# A minibinder against a putative superoxide reductase

We started from a 92-residue minibinder that laid its strands across a mostly loop-built surface of a putative superoxide reductase from Magnetofaba australis. All structures and outcomes here are model predictions, and experiments might show different effects on binding.

The target sequence: MDMISRRALIQAAAVTGVGVVASAAPARAMQPVDAKMAGGVYYTAAYPGRWSGKAASHAPRITVTPQADGAKAVEIVTEHKMHGYKHYIVKHVLLDANYGFLDETVFNPESDEAKSTHTLPPGYTGPVYALSMCNLHDVWLSAAQA

The starting binder: MTAKEEFIKVIESKLSLFNGKLKLEIYEDGDDPIFYLPVSIENLITLEIMTNGSYDVLSINGFVDREFFDDLEDAKEKLVEFLEELAESLKQ

Predicted complex (target, then binder):
């Protein structure tokens, strides 16, 4: 094989190898939202059920931030106005990979925005789930990788 | 006449039952207008005109009573029923 053919083969192999999933940390896959439950038992952006059009104001947004001690901070935000007790986000609940309870923030709608901060234990990896409960529009669930 | 205007007319026709204690507040949750009809922290009616074409009618008057309707006239009838029930309970 001459020098040009070998160089072309090397470049072709490199080009065909570009699709390798590099740097992705091995995280446990988030569980698929159970289609039997989502849109009826709880509600999600993908399965809003009878609450079509309400995901932007009800599905919680989760942000996970590593901390220095190996713990992770979790911020949960629901983009929802707090109209006092007649219409508000009642609480956030943080759940582990098995839907086990980790933490909860109950809101005072007269003074609070629908935003909460939580801490995962050191060494926790894998999916987390957040519930956001509206007093009028049921309970909404979102997932994130921690 | 829009569904929103029809509900406003129903509510206005019943305001006198409350001797000024009932107020109408309208807010939007996403694109859906929600009517808030509070008499107190413990007694209120809400009505939502939902994007999916249905109507969510709720009363809190000792306990929660909530119904969903696809038909505008049925929702209006339920709203009247809830308004009259709430007004009657306030006489006691």
């Amino acid at each position: 094989m001459d020098m040009i053919s070998r160089r072309a083969l090397i470049q072709a192999a490199a080009v065909t190898g570009v699709g390798v999933v590099a740097s992705a940390a091995p995280a446990r896959a988030m569980q698929p939202v159970d289609a039997k439950m989502a849109g009826g038992v709880y509600y999600t952006a993908a399965y809003p059920g009878r609450w079509s059009g309400k995901a932007a104001s009800h599905a919680p947004r989760i942000t996970v931030t590593p901390q220095a001690d190996g713990a992770k901070a979790v911020e949960i935000v629901t983009e929802h106005k707090m109209h006092g007790y007649k219409h508000y986000i009642v609480k956030h609940v943080l759940l582990d990979a098995n839907y086990g309870f980790l933490d909860e923030t109950v809101f005072n709608p007269e003074s609070d925005e629908a935003k909460s901060t939580h801490t995962l234990p050191p060494g926790y990896t894998g999916p987390v789930y957040a519930l956001s409960m509206c007093n009028l529009h049921d309970v909404w669930l979102s997932a994130a990788q921690a | 006449m829009t569904a929103k205007e029809e509900f406003i007319k129903v509510i206005e026709s019943k305001l006198s039952l409350f001797n000024g204690k009932l107020k109408l507040e309208i807010y939007e949750d996403g694109d859906d207008p929600i009517f808030y009809l509070p008499v107190s922290i413990e007694n209120l009616i809400t009505l939502e005109i939902m994007t999916n074409g249905s109507y969510d009618v709720l009363s809190i008057n000792g306990f929660v009573d909530r119904e969903f309707f696809d038909d505008l006239e049925d929702a209006k009838e339920k709203l009247v029923e809830f308004l009259e029930e709430l007004a009657e309970s306030l006489k006691q």

Binder D29, D32 and E48 formed salt bridges with target K54, and binder E25 formed one with target K86. Binder Y27 and Y36 rested against target H83 and H87, respectively, while binder M50 and F68 met target W51. Each mutant was compared with the template, the best design up to that point. Replacements always refer to the binder.

## The face of the sheet

The first mutant, Y36L/E48L, was strongly disfavored by the calculation. Y36 had lain against target K86 and hydrogen-bonded to H87, while E48 had engaged target K54 and H137. Leucine can make none of those polar bonds. The mutant could not be placed reliably, though we could not tell which replacement was responsible.

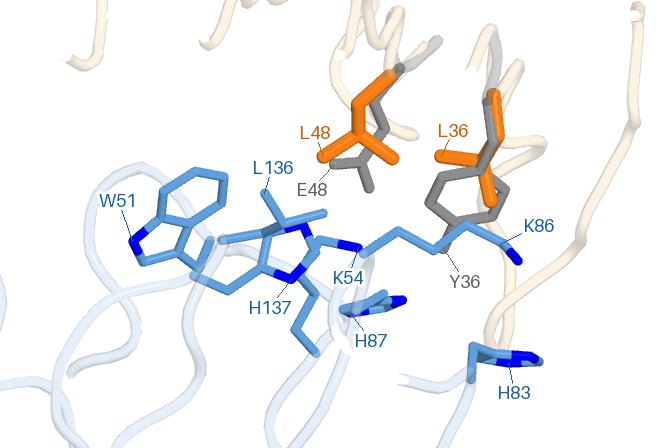
Y36L/E48L overlaid on the template's pose near target K54, K86, H87 and H137, with old side chains gray, new ones orange and target residues blue. In every panel, a dashed line is a polar contact in that particular model; the description keeps to bonds found in a majority of the models.

D56W was also strongly disfavored. The aspartate, on the fourth strand, had only grazed target W51, yet with tryptophan there the binding mode became uncertain. Perhaps the large, rigid ring did not fit.

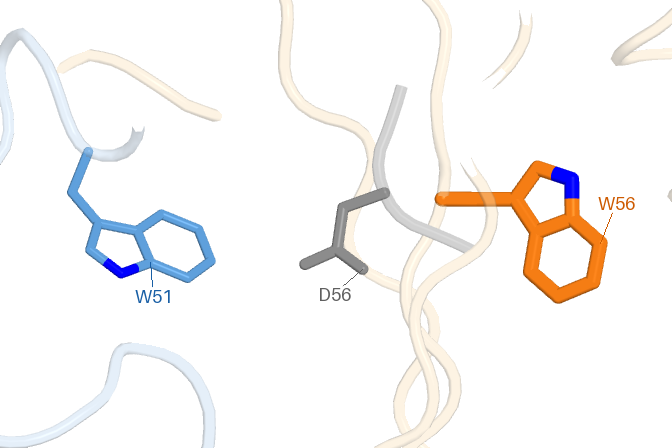
D56W overlaid on the template's pose beside target W51.

E48D made no real difference, and we kept the template. The shorter acid preserved the salt bridge to target K54 and the hydrogen bond to H137. It gave up packing against that histidine, while binder G30 gained a backbone hydrogen bond to target S57.

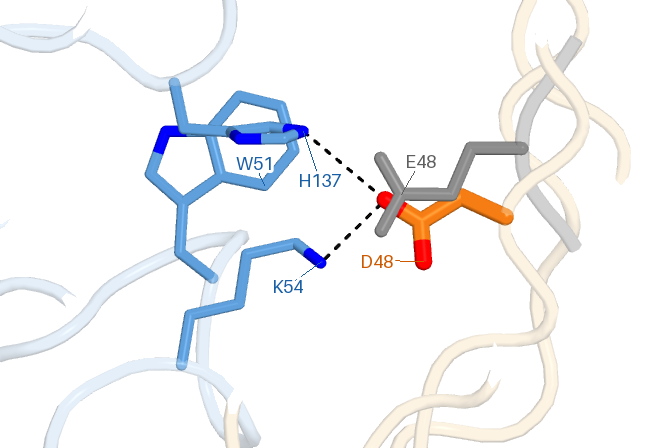
E48D with target W51, K54 and H137.

The calculation heavily disfavored E48Y, and no dependable complex emerged. Tyrosine removed the charge facing target K54 and added a broad ring, which may have been too bulky for the space beside target H137.

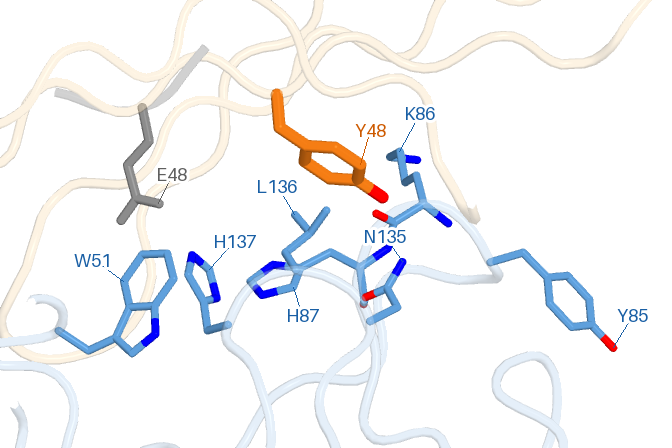
E48Y overlaid on the template's pose near target W51, H87, L136 and H137.

## The first two strands and their loop

G30L was disfavored. This loop glycine had no lasting contact with the target, so lost contacts could not explain why the mutant's placement was uncertain. A branched, greasy side chain may have suited this loop poorly.

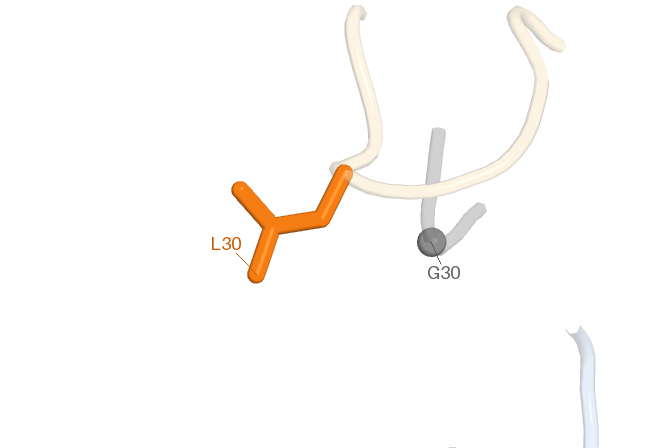
G30L overlaid on the template's pose, with no target residue close enough to draw.

Next came D29Y/I34S, which the calculation disfavored by a wide margin. D29 had paired with target K54 and hydrogen-bonded to S57 and H137, whereas I34 only brushed target H87 and H137. No convincing pose remained. Losing the acid was a plausible cause, but serine could also have weakened the second strand.

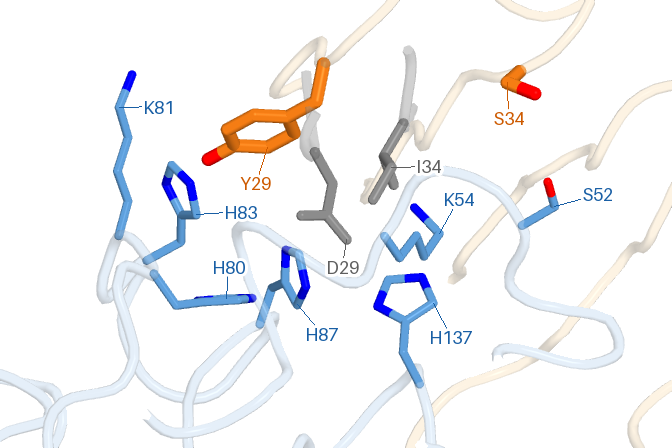
D29Y/I34S overlaid on the template's pose near target K54, H80, H87 and H137.

Y27N/I34Q was strongly disfavored too, and its position on the target was unresolved. It removed the ring that lay against target H83, along with the isoleucine near target H87. Both new side chains were polar amides, so lost nonpolar surface may have mattered at either site.

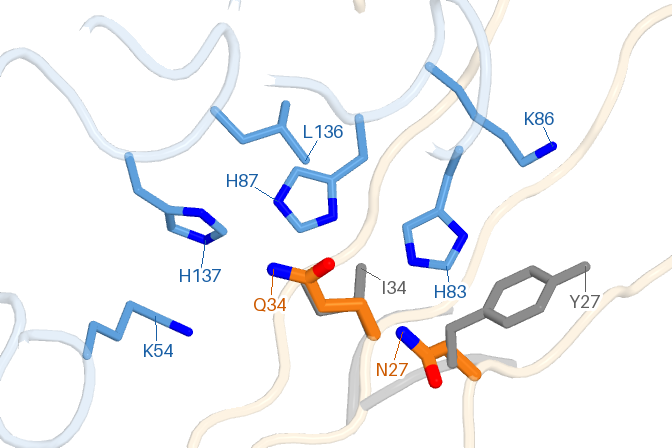
Y27N/I34Q overlaid on the template's pose near target H83, H87 and H137.

D29E/Y36Q was strongly favored by the calculation and became the template. E29 kept the salt bridge to target K54, and its hydrogen bonds now went to H80 and H87, where those of D29 had gone to S57 and H137. Q36 stayed against target K86 and bonded to its backbone, leaving H87, which gained a hydrogen bond from binder Y27. The longer acid and slimmer amide seemed to fit this polar patch better, although neither was tested alone.

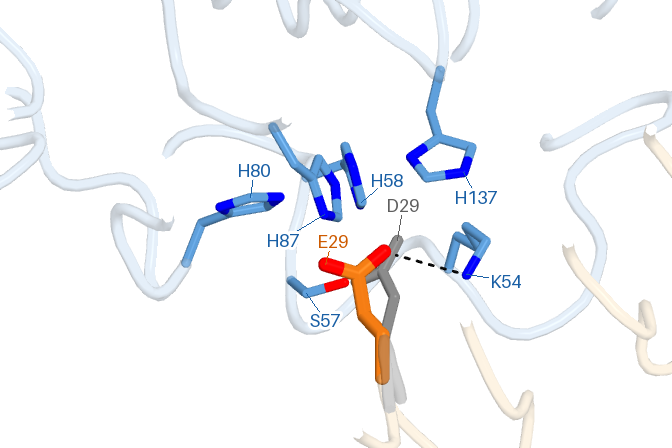
D29E with target K54, S57, H80, H87 and H137.

## The edges of the interface

The calculation favored T51K, and we carried it forward. In the loop after the third strand, threonine had scarcely reached target S52. Lysine lay against it, and neighboring binder M50 gained contact with target R50. No new salt bridge appeared, so the benefit probably came from the reach of the long side chain.

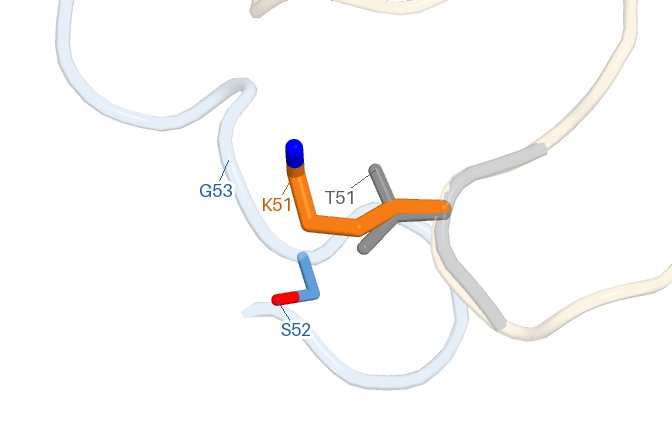
T51K near target S52 and G53, with the earlier binder overlaid on the new pose.

E25M/L58A was sharply disfavored, leaving no trustworthy pose. Methionine could not reproduce the salt bridge from E25 to target K86. L58 had only skimmed target L136, but shrinking it may also have disturbed the binder's own packing.

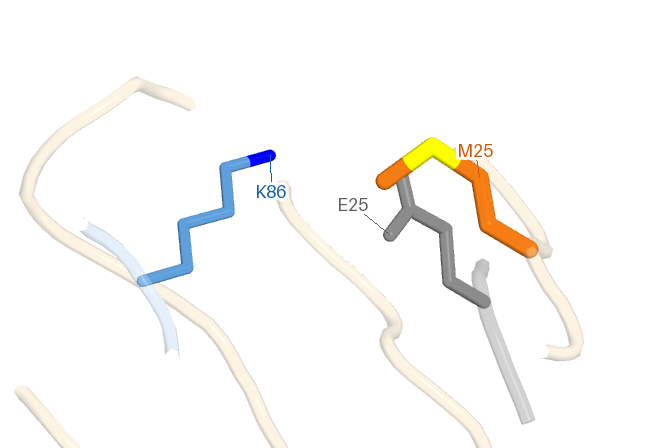
E25M with target K86.

With V64Y/D65E the calculation was essentially unmoved, and the template stayed. These fifth-strand positions made no persistent contact with the target before or after, which probably explained the indifference.

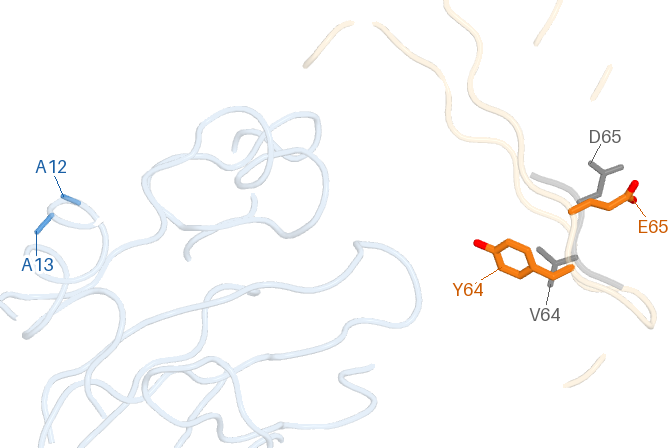
V64Y/D65E with target A12 and A13.

R66Y, one position along, was strongly disfavored. The arginine had donated a hydrogen bond to the backbone of target L136, and with tyrosine the model found no reliable arrangement. This single replacement suggested that the long, positively charged donor mattered here.

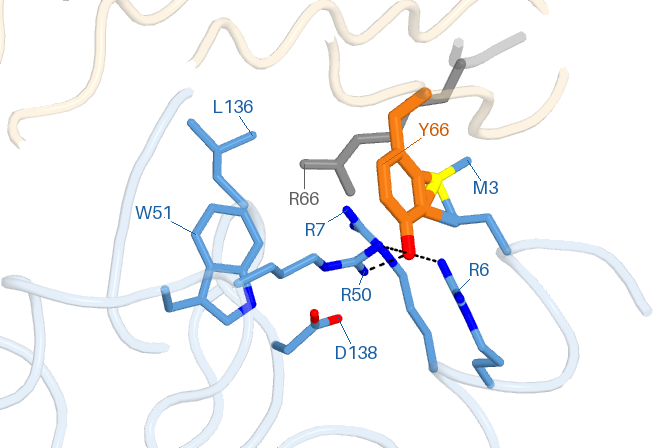
R66Y with target R50, W51, L136 and D138.

E25A/K51R was disfavored, again by a large margin. A25 lost the salt bridge to target K86, and binder Q36 lost its packing against the same lysine. Binder R51 leaned on target G53 in place of S52, and binder E29 lost a backbone hydrogen bond to target K54. Both mutants lacking E25 had now fared badly, which pointed to that acid without isolating it.

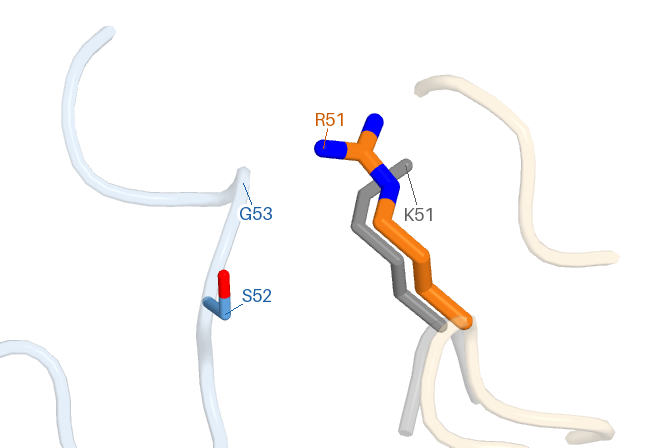
K51R with target S52 and G53.

## Around target K54 and L136

The calculation strongly disfavored E29R/I41N and could not settle on a pose. E29 had linked target K54 with H80, H87 and H137, and arginine would bring a positive charge up to that lysine. Repulsion was a likely contributor, though the loop residue I41, which had rested on target Y85, changed as well.

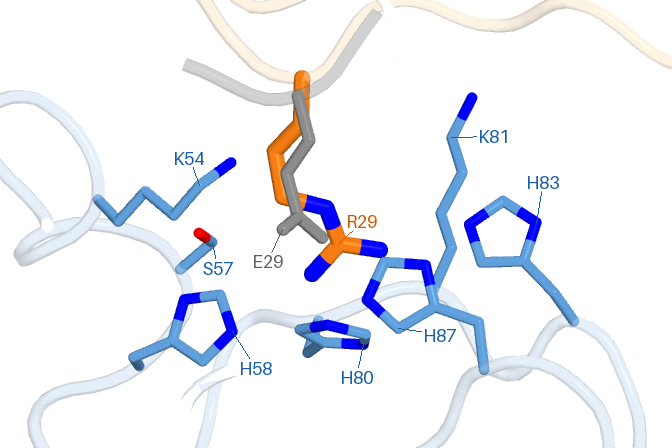
E29R overlaid on the template's pose near target K54, H80, H83 and H87.

G30D/D56M was favored and became the template. Where glycine had just grazed target G53, D30 formed a salt bridge with target K54 and a hydrogen bond to S57, polar bonds unavailable to the leucine tried earlier. M56 made only glancing contact with target W51 and L136. Elsewhere, binder T46 settled against target L136, and binder R66 paired with target D138 while approaching the like-charged R50. Binder Y27 lost some packing against target H87. The new acid was an attractive explanation, but the replacements shared the credit.

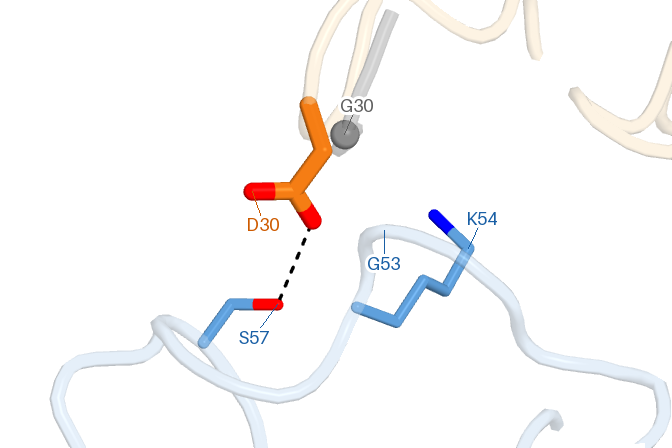
G30D with target G53, K54 and S57.

D30E/E48I was neither favored nor disfavored, so we did not keep it. E30 retained the bonds to target K54 and S57 and added one to the S57 backbone. I48 traded polar bonds for nonpolar contact with target W51, L136 and H137, while binder E29 lost its hydrogen bond to target H87. An acid at 48 was therefore dispensable here, perhaps because other acids surrounded the lysine.

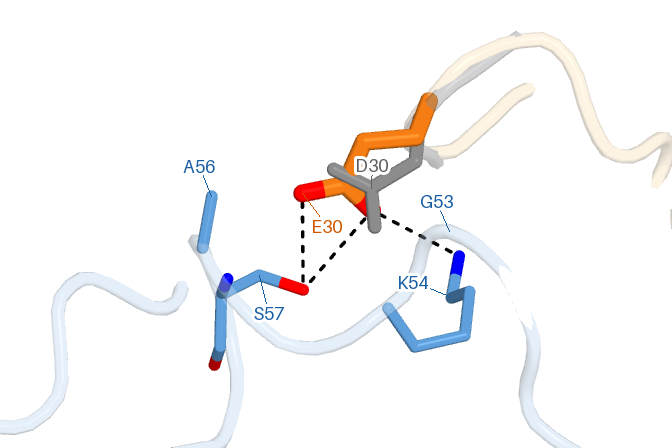
D30E with target G53, K54, A56 and S57.

E29M/L44I was disfavored by the calculation. M29 kept the backbone hydrogen bond to target K54 and lay against H80 and H87, but lost the salt bridge and the hydrogen bonds to those histidines. I44 touched target K86 just as leucine had. That made the missing carboxylate the likelier cause.

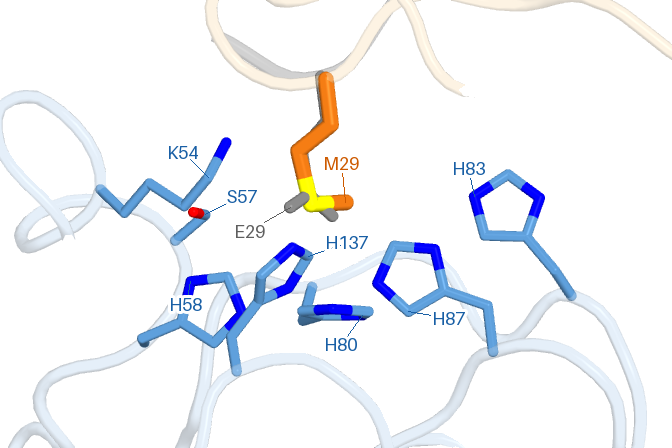
E29M with target K54, H80 and H87.

The calculation also disfavored I34L/M50R. L34, like isoleucine, touched the target only lightly. Binder M50 had rested against target R50 and W51. The arginine replacing it kept the W51 contact and bonded to the backbone of target R50 and S52, but brought its charge near target K54. Binder K51 also lost contact with target G53. Repulsion may have outweighed the new hydrogen bonds.

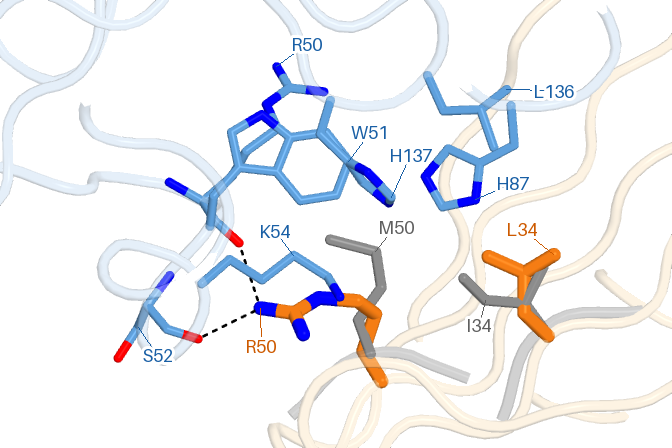
I34L/M50R with target R50, W51, S52, K54, H87 and H137.

E48L/R66L was strongly disfavored, with no credible placement. The leucines removed the bonds from E48 to target K54 and H137, and those from R66 to target D138 and the L136 backbone. Since isoleucine had been tolerated at 48 and R66Y alone had been costly, suspicion fell mainly on losing the arginine.

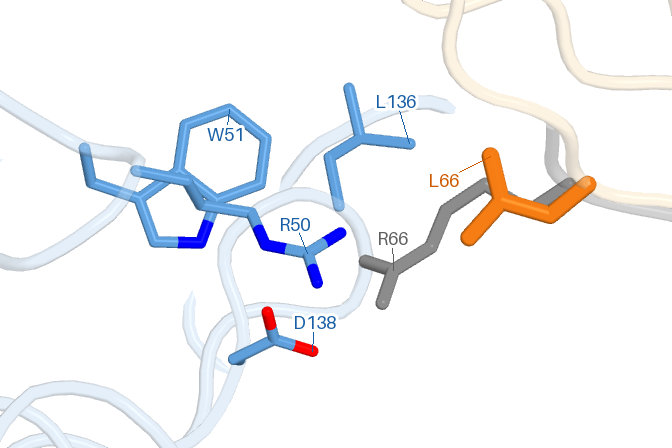
R66L overlaid on the template's pose near target R50, W51, L136 and D138.

## The whole interface

The best design carried D29E/G30D/Y36Q/T51K/D56M. The calculation strongly favored it over the start and modelled its interface with confidence.

Its sequence: MTAKEEFIKVIESKLSLFNGKLKLEIYEEDDDPIFQLPVSIENLITLEIMKNGSYMVLSINGFVDREFFDDLEDAKEKLVEFLEELAESLKQ

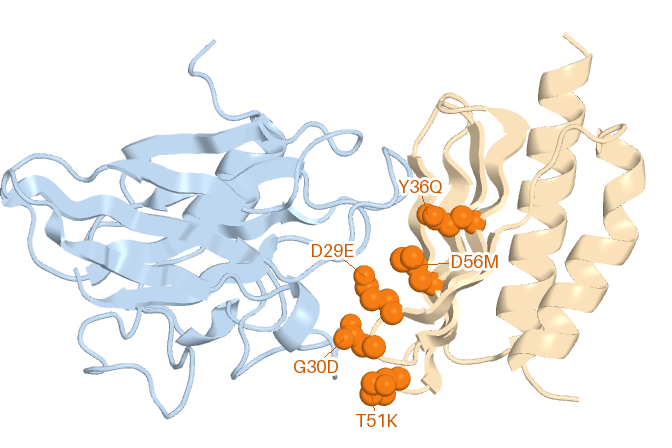
The final complex, with the target pale blue, the binder pale orange and side chains that differ from the start as orange spheres.

So what did this target want? The predictions favored acids around target K54, supplied by binder E29, D30, D32 and E48, with glutamate at 29 also reaching target H80 and H87. Position 48 had some latitude, accepting aspartate, or isoleucine alongside D30E. On one flank, the favored designs met target K86 with binder E25 and Q36 and laid binder Y27 against target H83. On the other, they set binder M50 and F68 against target W51, binder K51 along target S52 and G53, and binder R66 against target D138 and the L136 backbone.

The predictions argued against large rings at binder positions 48 and 56, leucine at 30, and giving up R66. With less certainty, because those replacements came in pairs, they also discouraged removing the acids at 25 and 29, trading Y27 and I34 for amides, and bringing positive charge close to target K54.